Student: The target is an archaeal DUF45 domain-containing protein: MNSQITSREKSYNNHKDLVEKILAEYMPQLGINSEVKVKLRNYKTRSAFCNLKTNTIYLNTVLLDLGEEVARYLLLHELIHIKQGKRYHNDEFYKLLYKFIPPEKVKIFQEQIIGELYNIISNAKQKHLANQEI

The starting nanobody is: QVQLVESGGGLVQAGGSLRLSCAASGITSSINYEGWYRQAPGKERELVAGIFIGNGSTYYADSVKGRFTISRDNAKNTVYLQMNSLKPEDTAVYYCAASLSRWRIKFYWGQGTQVTVSS

Here is the predicted structure of the unmutated complex.
Amino acid sequence: MNSQITSREKSYNNHKDLVEKILAEYMPQLGINSEVKVKLRNYKTRSAFCNLKTNTIYLNTVLLDLGEEVARYLLLHELIHIKQGKRYHNDEFYKLLYKFIPPEKVKIFQEQIIGELYNIISNAKQKHLANQEI
Amino acid sequence: QVQLVESGGGLVQAGGSLRLSCAASGITSSINYEGWYRQAPGKERELVAGIFIGNGSTYYADSVKGRFTISRDNAKNTVYLQMNSLKPEDTAVYYCAASLSRWRIKFYWGQGTQVTVSS
Repeated sequence: MNSQITSREKSYNNHKDLVEKILAEYMPQLGINSEVKVKLRNYKTRSAFCNLKTNTIYLNTVLLDLGEEVARYLLLHELIHIKQGKRYHNDEFYKLLYKFIPPEKVKIFQEQIIGELYNIISNAKQKHLANQEI
Repeated sequence: QVQLVESGGGLVQAGGSLRLSCAASGITSSINYEGWYRQAPGKERELVAGIFIGNGSTYYADSVKGRFTISRDNAKNTVYLQMNSLKPEDTAVYYCAASLSRWRIKFYWGQGTQVTVSS
């Protein structure tokens, strides 16, 4: 059990360090001068999203375990929304996204994210049926 | 809330060395991250090296690994960039940046210092 607790603490610190590194890399290149907040949370159906009024990125913690490339995609995606002040995806959004991450890799990352969210939902439904409660 | 002043830039021959300094003033007790960035004419600003105060981790761009070293003197609120084995492609304006909070990210910038490496 001590090794399990240590692994969770190391995972949290690694997630925090990873997010900070990615923001330090991308925010200057995107010209984002406003304050950005990041909150790590567990979600069943959401990967990441942002609140444009508060410039807050909400990032599904489980998806950070998919690796640095997926984390880069999730954060870059939300940072571009913050830069544009818009939640919808226009041509300029994709031009900026593809400047940093090729389209074929974006598709791969999206499929990995969808697959992991599906696994989270399926496991939650199996646990609920077994316990007869949520 | 934080003011940053770079110094130490100049003209140097290829293979030479320079040490850049970035002195921070203002509300400095909460600085969490400091980094060096550079921008050459016609190019975008890029990360050169960064240092996180909390865990002491340092990060370097691939193009400068093994040649540049970032360090910090906490007593002086000063971050340094030791640049060795300089190449003409290192020619740029070098900017210091700081961020105050790990979860509320905003970068404060210096005015920049020119580094010119002659062949």

Every structure and outcome here reflects how a prediction model sees the interface, and none is a laboratory measurement.

With each chain numbered sequentially, what does the nanobody mutation F52N in CDR2 do?

Tutor: The design is expected to bind about as well as the starting nanobody, which remains our template, the best design so far. F52 rests against target E20, whereas asparagine hydrogen-bonds to it. The polar contact may make up for the lost ring.

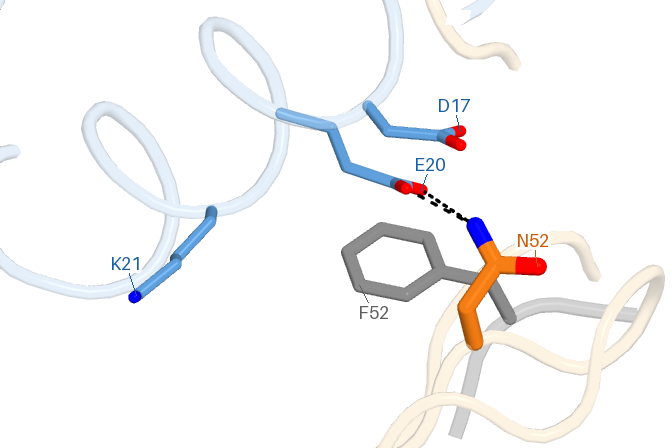
F52N beside target D17, E20 and K21, with the old side chain gray, the new one orange and target residues blue. Here and below, any dashes link polar atoms that lie close in one sampled model; the description keeps to bonds found in a majority of the models.

Student: What about F52V together with K106L in CDR3?

Tutor: A far weaker binder is expected, so the template stays. Originally F52 touches target E20 and K106 lies against target E35. The variant cannot be placed reliably on the target, so there are no new contacts to show which mutation does the damage.

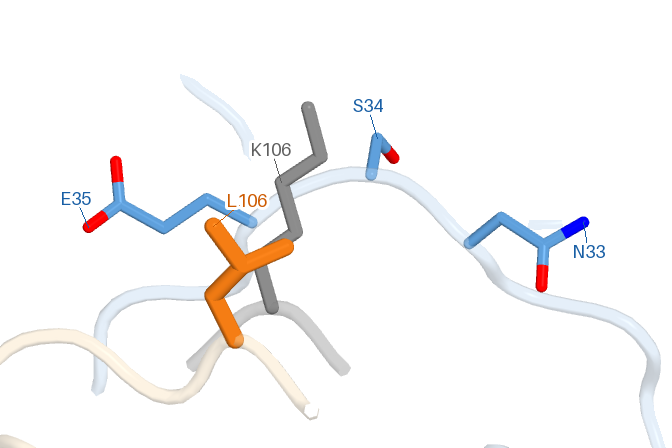
K106L with target N33, S34 and E35.

Student: How does I105V in CDR3 fare?

Tutor: Predicted binding hardly changes, and isoleucine stays. Valine is one carbon smaller but still meets the hydrophobic side chains of target L23 and M27. It also keeps the hydrogen bond to target V36, which runs between the two backbones.

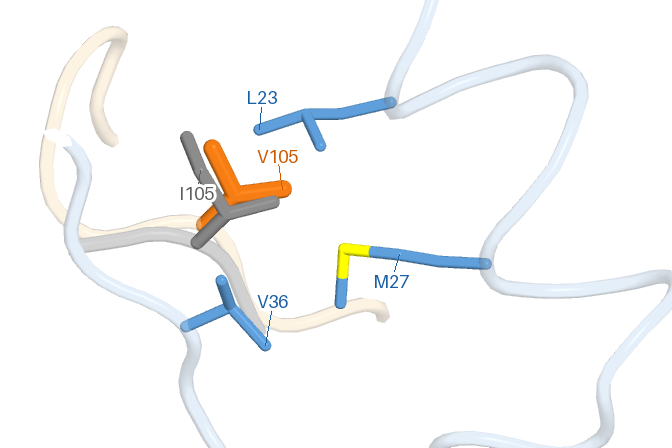
I105V near target L23, M27 and V36.

Student: And Y59W in CDR2 with R104N in CDR3?

Tutor: This design is expected to be a stronger binder and becomes the template. Tryptophan leans on target K21 as tyrosine does. N104 still touches target E35, but gives up arginine's salt bridge to it and the contact with target K37. Elsewhere, binder F52 gains contact with target D17, and binder I105 with target E20. A subtly different fit may help, though neither mutation can be credited alone.

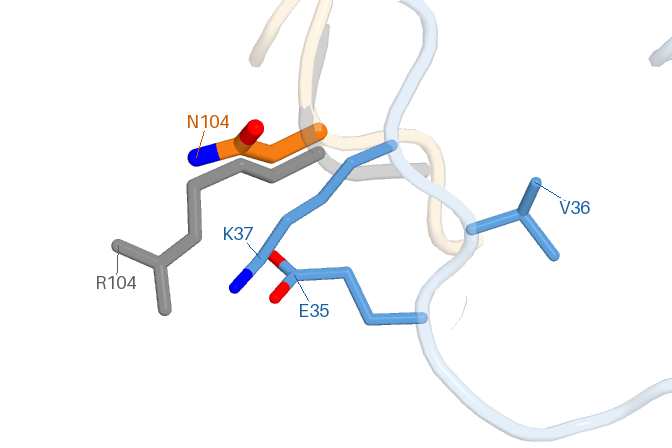
R104N alongside target E35, V36 and K37.

Student: From there, what happens with S57K in CDR2, plus N104R and I105V?

Tutor: The prediction is a comparable binder, and none of these mutations is kept. K57 grazes target D17, where serine has no lasting contact, and R104 reaches target K37 as well as E35, without a salt bridge. Meanwhile V105 loses touch with target E20, and binder F52 with target K21. Small gains and losses may cancel.

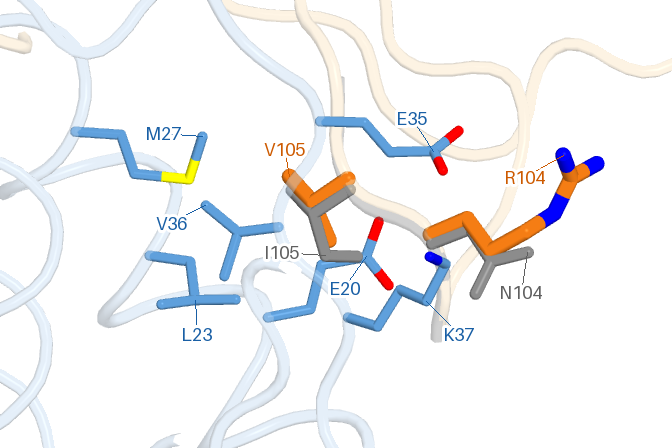
I105V and N104R with target E20, L23, M27, E35, V36 and K37.

Student: What does W59E do?

Tutor: It is expected to give a weaker binder, so W59 stays. Glutamate still touches target K21, but forms no salt bridge despite the opposite charges. Binder F52 also loses target D17, and binder I105 loses target E20. An aromatic face probably suits the lysine's long hydrocarbon stem better than an acid does.

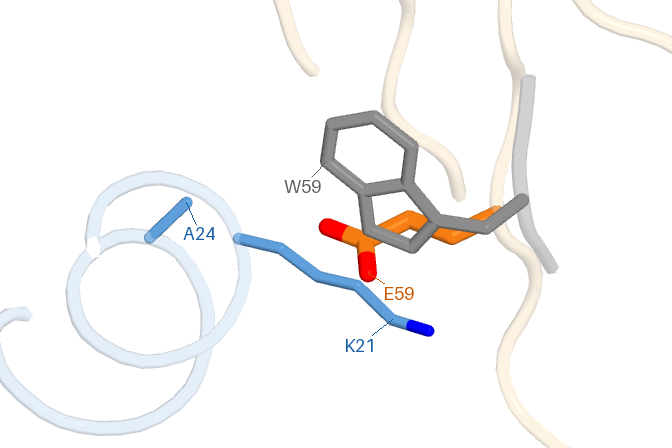
W59E next to target K21 and A24.

Student: Suppose F52L is paired with R102K in CDR3?

Tutor: That pair is expected to weaken binding and is dropped. R102 forms salt bridges with target D17 and E20. Lysine keeps only the one to D17, and its charge sits near the positive target K16. L52 retains target D17 and E20 but loses K21, while binder Y33 picks up target E20. Arginine's broad tip may span the two acids better, though the mutations are not separated here.

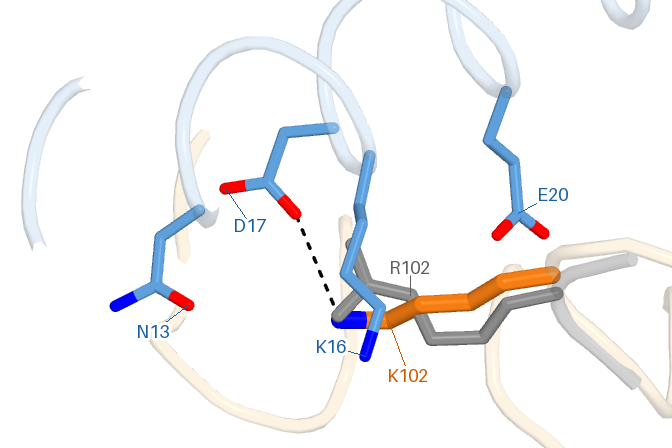
R102K among target N13, K16, D17 and E20.

Student: How about N32R in CDR1 with I105V?

Tutor: Expected binding is about level, leaving the template unchanged. R32 replaces a hydrogen bond to target E20 with salt bridges to both D17 and E20. However, V105 loses target E20, binder F52 loses target K21, and binder W103 loses target V38 and L40. The reduced packing may offset the added charge pairs.

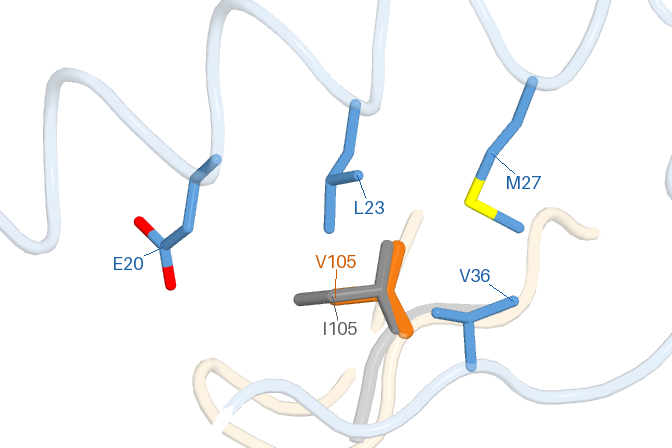
I105V with target E20, L23, M27 and V36.

Student: What comes of I105W?

Tutor: A stronger binder is expected, and this becomes the template. Tryptophan keeps the contacts with target E20, L23 and M27 and the backbone bond to V36, and extends to target A24. Binder F107 gains target P28, although binder F52 loses target D17. The large ring plausibly covers this mostly hydrophobic stretch of helix more fully.

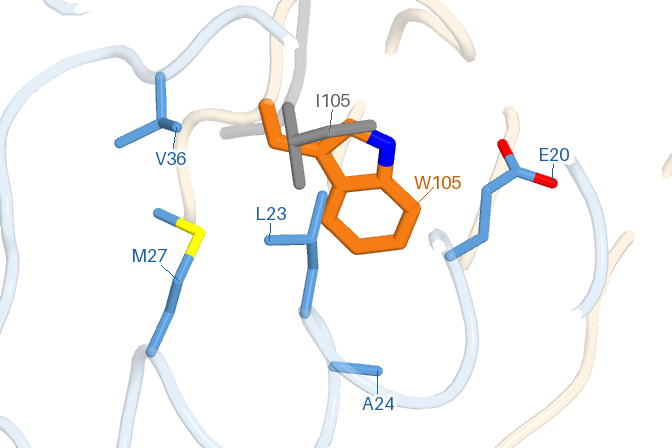
I105W against target E20, L23, A24, M27 and V36.

Student: And S57K by itself?

Tutor: The design is expected to be neither stronger nor weaker as a binder, so serine remains. S57 has no consistent partner, and lysine only brushes target D17, probably too lightly to matter.

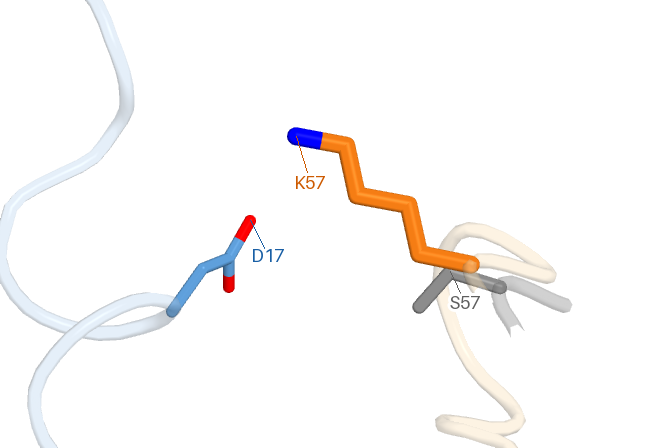
S57K and target D17.

Student: What if S57K comes with W59Y and W105V?

Tutor: Binding is predicted to stay much the same, and the template holds. This time K57 makes a salt bridge with target D17. Y59 keeps target K21, while V105 gives up target E20 and A24 but retains L23, M27 and the backbone bond. The bridge might compensate for the smaller side chain, but this combination cannot establish that.

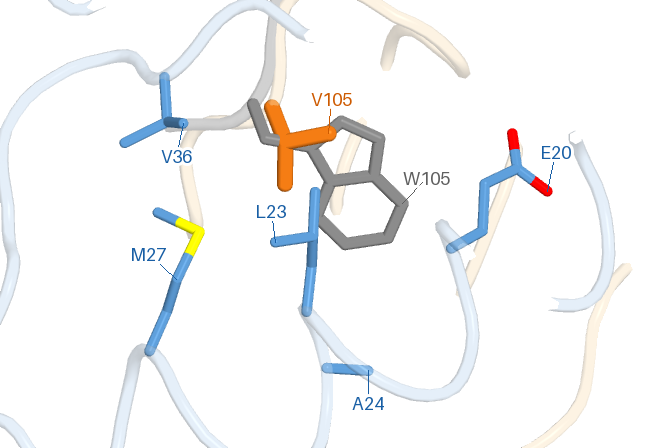
W105V with target E20, L23, A24, M27 and V36.

Student: What is the effect of Y33S in CDR1?

Tutor: It is expected to make a much weaker binder and is not kept. Tyrosine sits against target A24, whereas serine hydrogen-bonds to target E20. Binder R102 also loses its salt bridge to target D17 and its packing against K16 and E20. This suggests that the ring both covers the small alanine and helps hold CDR3 in position.

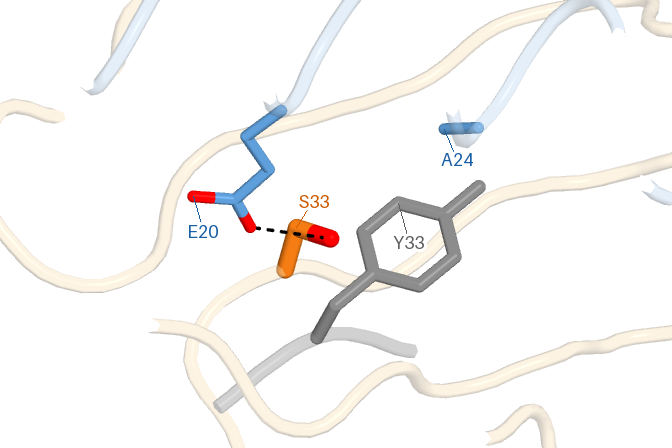
Y33S near target E20 and A24.

Student: How does W105Y compare with the template?

Tutor: The expectation is a far weaker binder, so tryptophan stays. Tyrosine keeps target E20, L23 and the V36 backbone bond, but trades A24 and M27 for V19 and V38. Binder Y33, F52 and F107 each gain some contact, yet binder R102 loses its salt bridges to target D17 and E20. The tyrosine seems to settle differently and disturb that charge network, so one aromatic residue need not substitute for another.

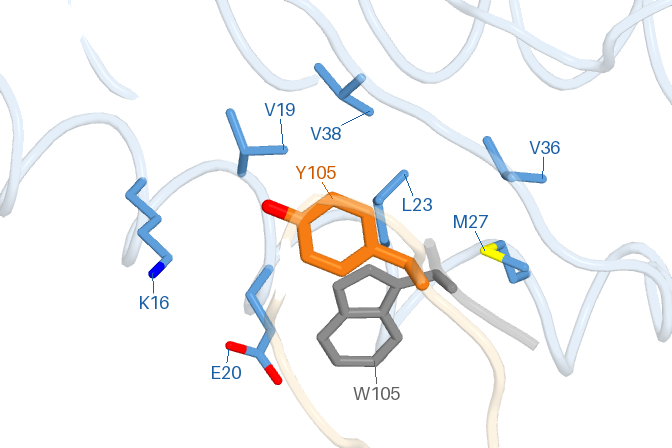
W105Y amid target K16, V19, E20, L23, M27, V36 and V38.

Student: What about F52L with R102Y and F107W, both in CDR3?

Tutor: This design is expected to bind much more weakly and is set aside. Y102 still lies against target K16 and E20, but loses the salt bridges to D17 and E20 and the backbone hydrogen bond with K16. L52 swaps target K21 for D17, and W107 covers target A24, M27 and P28 just as phenylalanine does. Losing arginine's charge is a likely cause, though it is not isolated.

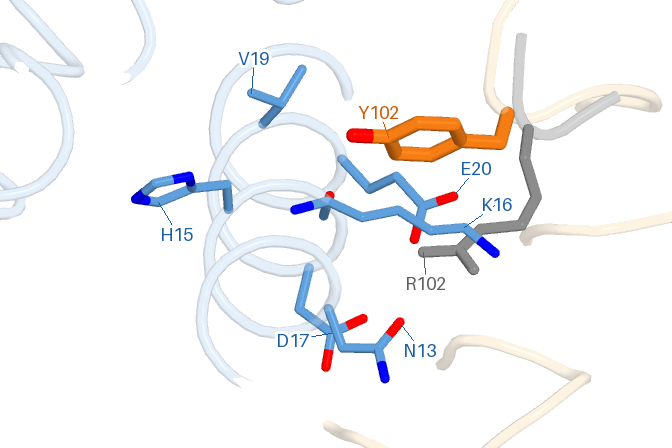
R102Y with target N13, H15, K16, D17, V19 and E20.

Student: What does W59Y do alone?

Tutor: An equally good binder is expected, more or less, and the template keeps W59. Either ring rests on target K21, so tryptophan's extra size appears to add little here.

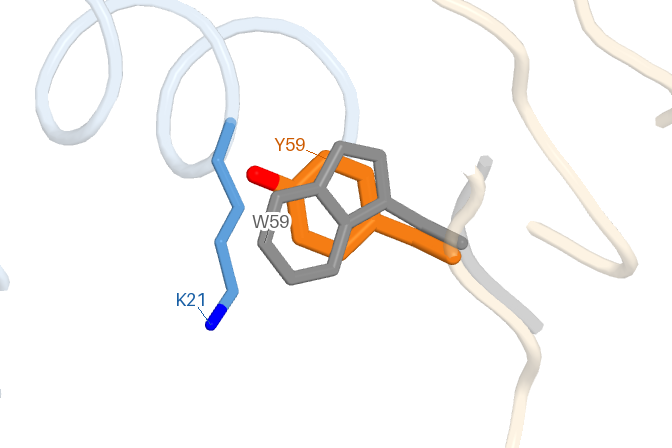
W59Y beside target K21.

Student: And F52N combined with W105V?

Tutor: Predicted strength is about unchanged, and neither mutation carries forward. N52 exchanges packing against target E20 and K21 for a hydrogen bond to E20. V105 loses target E20 and A24 but holds L23, M27 and the backbone bond. Binder F107 gains target L23, and binder W103 loses target Y12. These contacts do not clearly explain why removing the tryptophan costs so little.

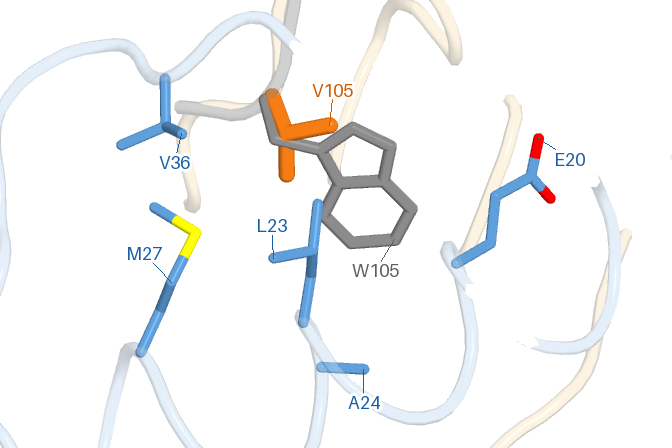
W105V facing target E20, L23, A24, M27 and V36.

Student: What happens with W59Y, N104R and the CDR3 mutation S99T?

Tutor: Together they are expected to give a stronger binder, which becomes the template. R104 keeps asparagine's contacts with target E35 and K37 and adds a salt bridge to E35. Y59 still meets target K21, and neither serine nor threonine at binder position 99 contacts the target steadily. The bridge may help, or threonine may shape the loop. Neither is isolated, and the opposite changes at 59 and 104 are favored on the starting nanobody, so context seems to matter.

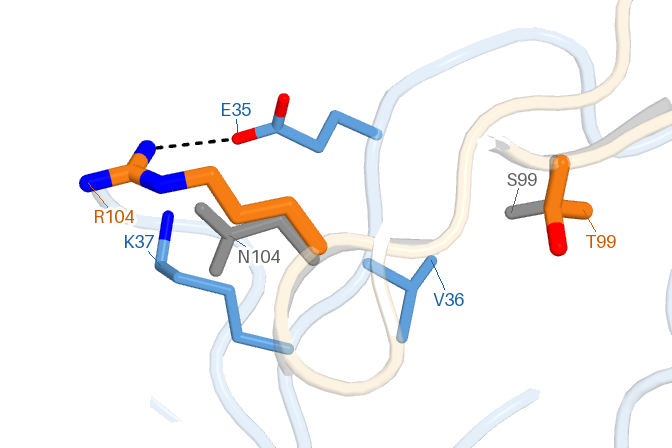
N104R and S99T with target E35, V36 and K37.

Student: How does W105D turn out?

Tutor: It is expected to be a far weaker binder, and the template stands. W105 covers target E20, L23, A24 and M27 and hydrogen-bonds to E20 and the V36 backbone. With aspartate, no dependable binding arrangement emerges. Presumably a short acid leaves the hydrophobic patch uncovered and is repelled by target E20.

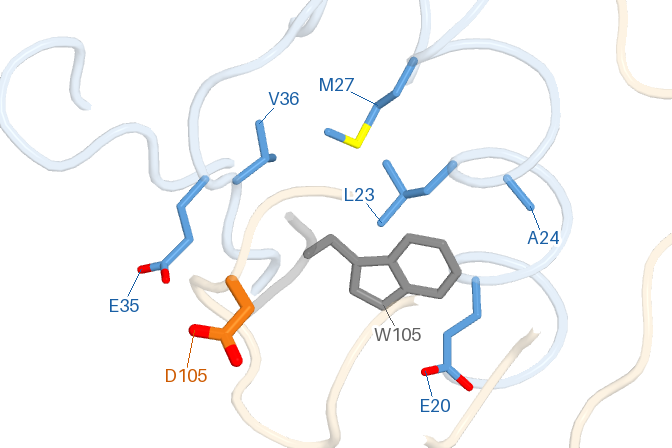
W105D laid onto the template's pose, with target E20, L23, A24, M27, E35 and V36.

Student: Which design is best overall?

Tutor: The one produced by W59Y, S99T and N104R: QVQLVESGGGLVQAGGSLRLSCAASGITSSINYEGWYRQAPGKERELVAGIFIGNGSTYYADSVKGRFTISRDNAKNTVYLQMNSLKPEDTAVYYCAATLSRWRWKFYWGQGTQVTVSS

Positions 59 and 104 are back to their original residues, so it differs from the start only by S99T and I105W. It is expected to be a far stronger binder than the starting nanobody, and its interface is predicted with confidence.

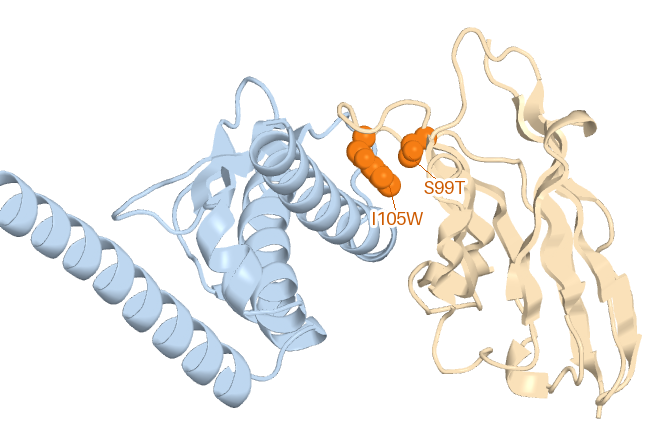
The whole final complex, with the target pale blue, the binder pale orange and the side chains changed by S99T and I105W as orange spheres.

Student: So what does this target want from a binder?

Tutor: The predictions favor a hydrophobic residue at binder position 105 that covers target L23 and M27 while its backbone pairs with V36. Tryptophan does best as a single mutation, though valine is tolerated. They also favor binder R102 bridging target D17 and E20, binder Y33 over target A24, and an aromatic ring at binder position 59 against target K21.

In the best design, binder F107, Y37 and W109 gather around target P28, while binder R104 and E44 form salt bridges with target E35 and K99, respectively, although their separate contributions are untested. Binder position 52 accepts phenylalanine or asparagine, and designs with added positive charge at 32 or 57 show no clear predicted gain.

The predictions argue against aspartate or tyrosine at 105, serine at 33 and glutamate at 59. They also disfavor F52V with K106L, and replacing R102, at least alongside F52L.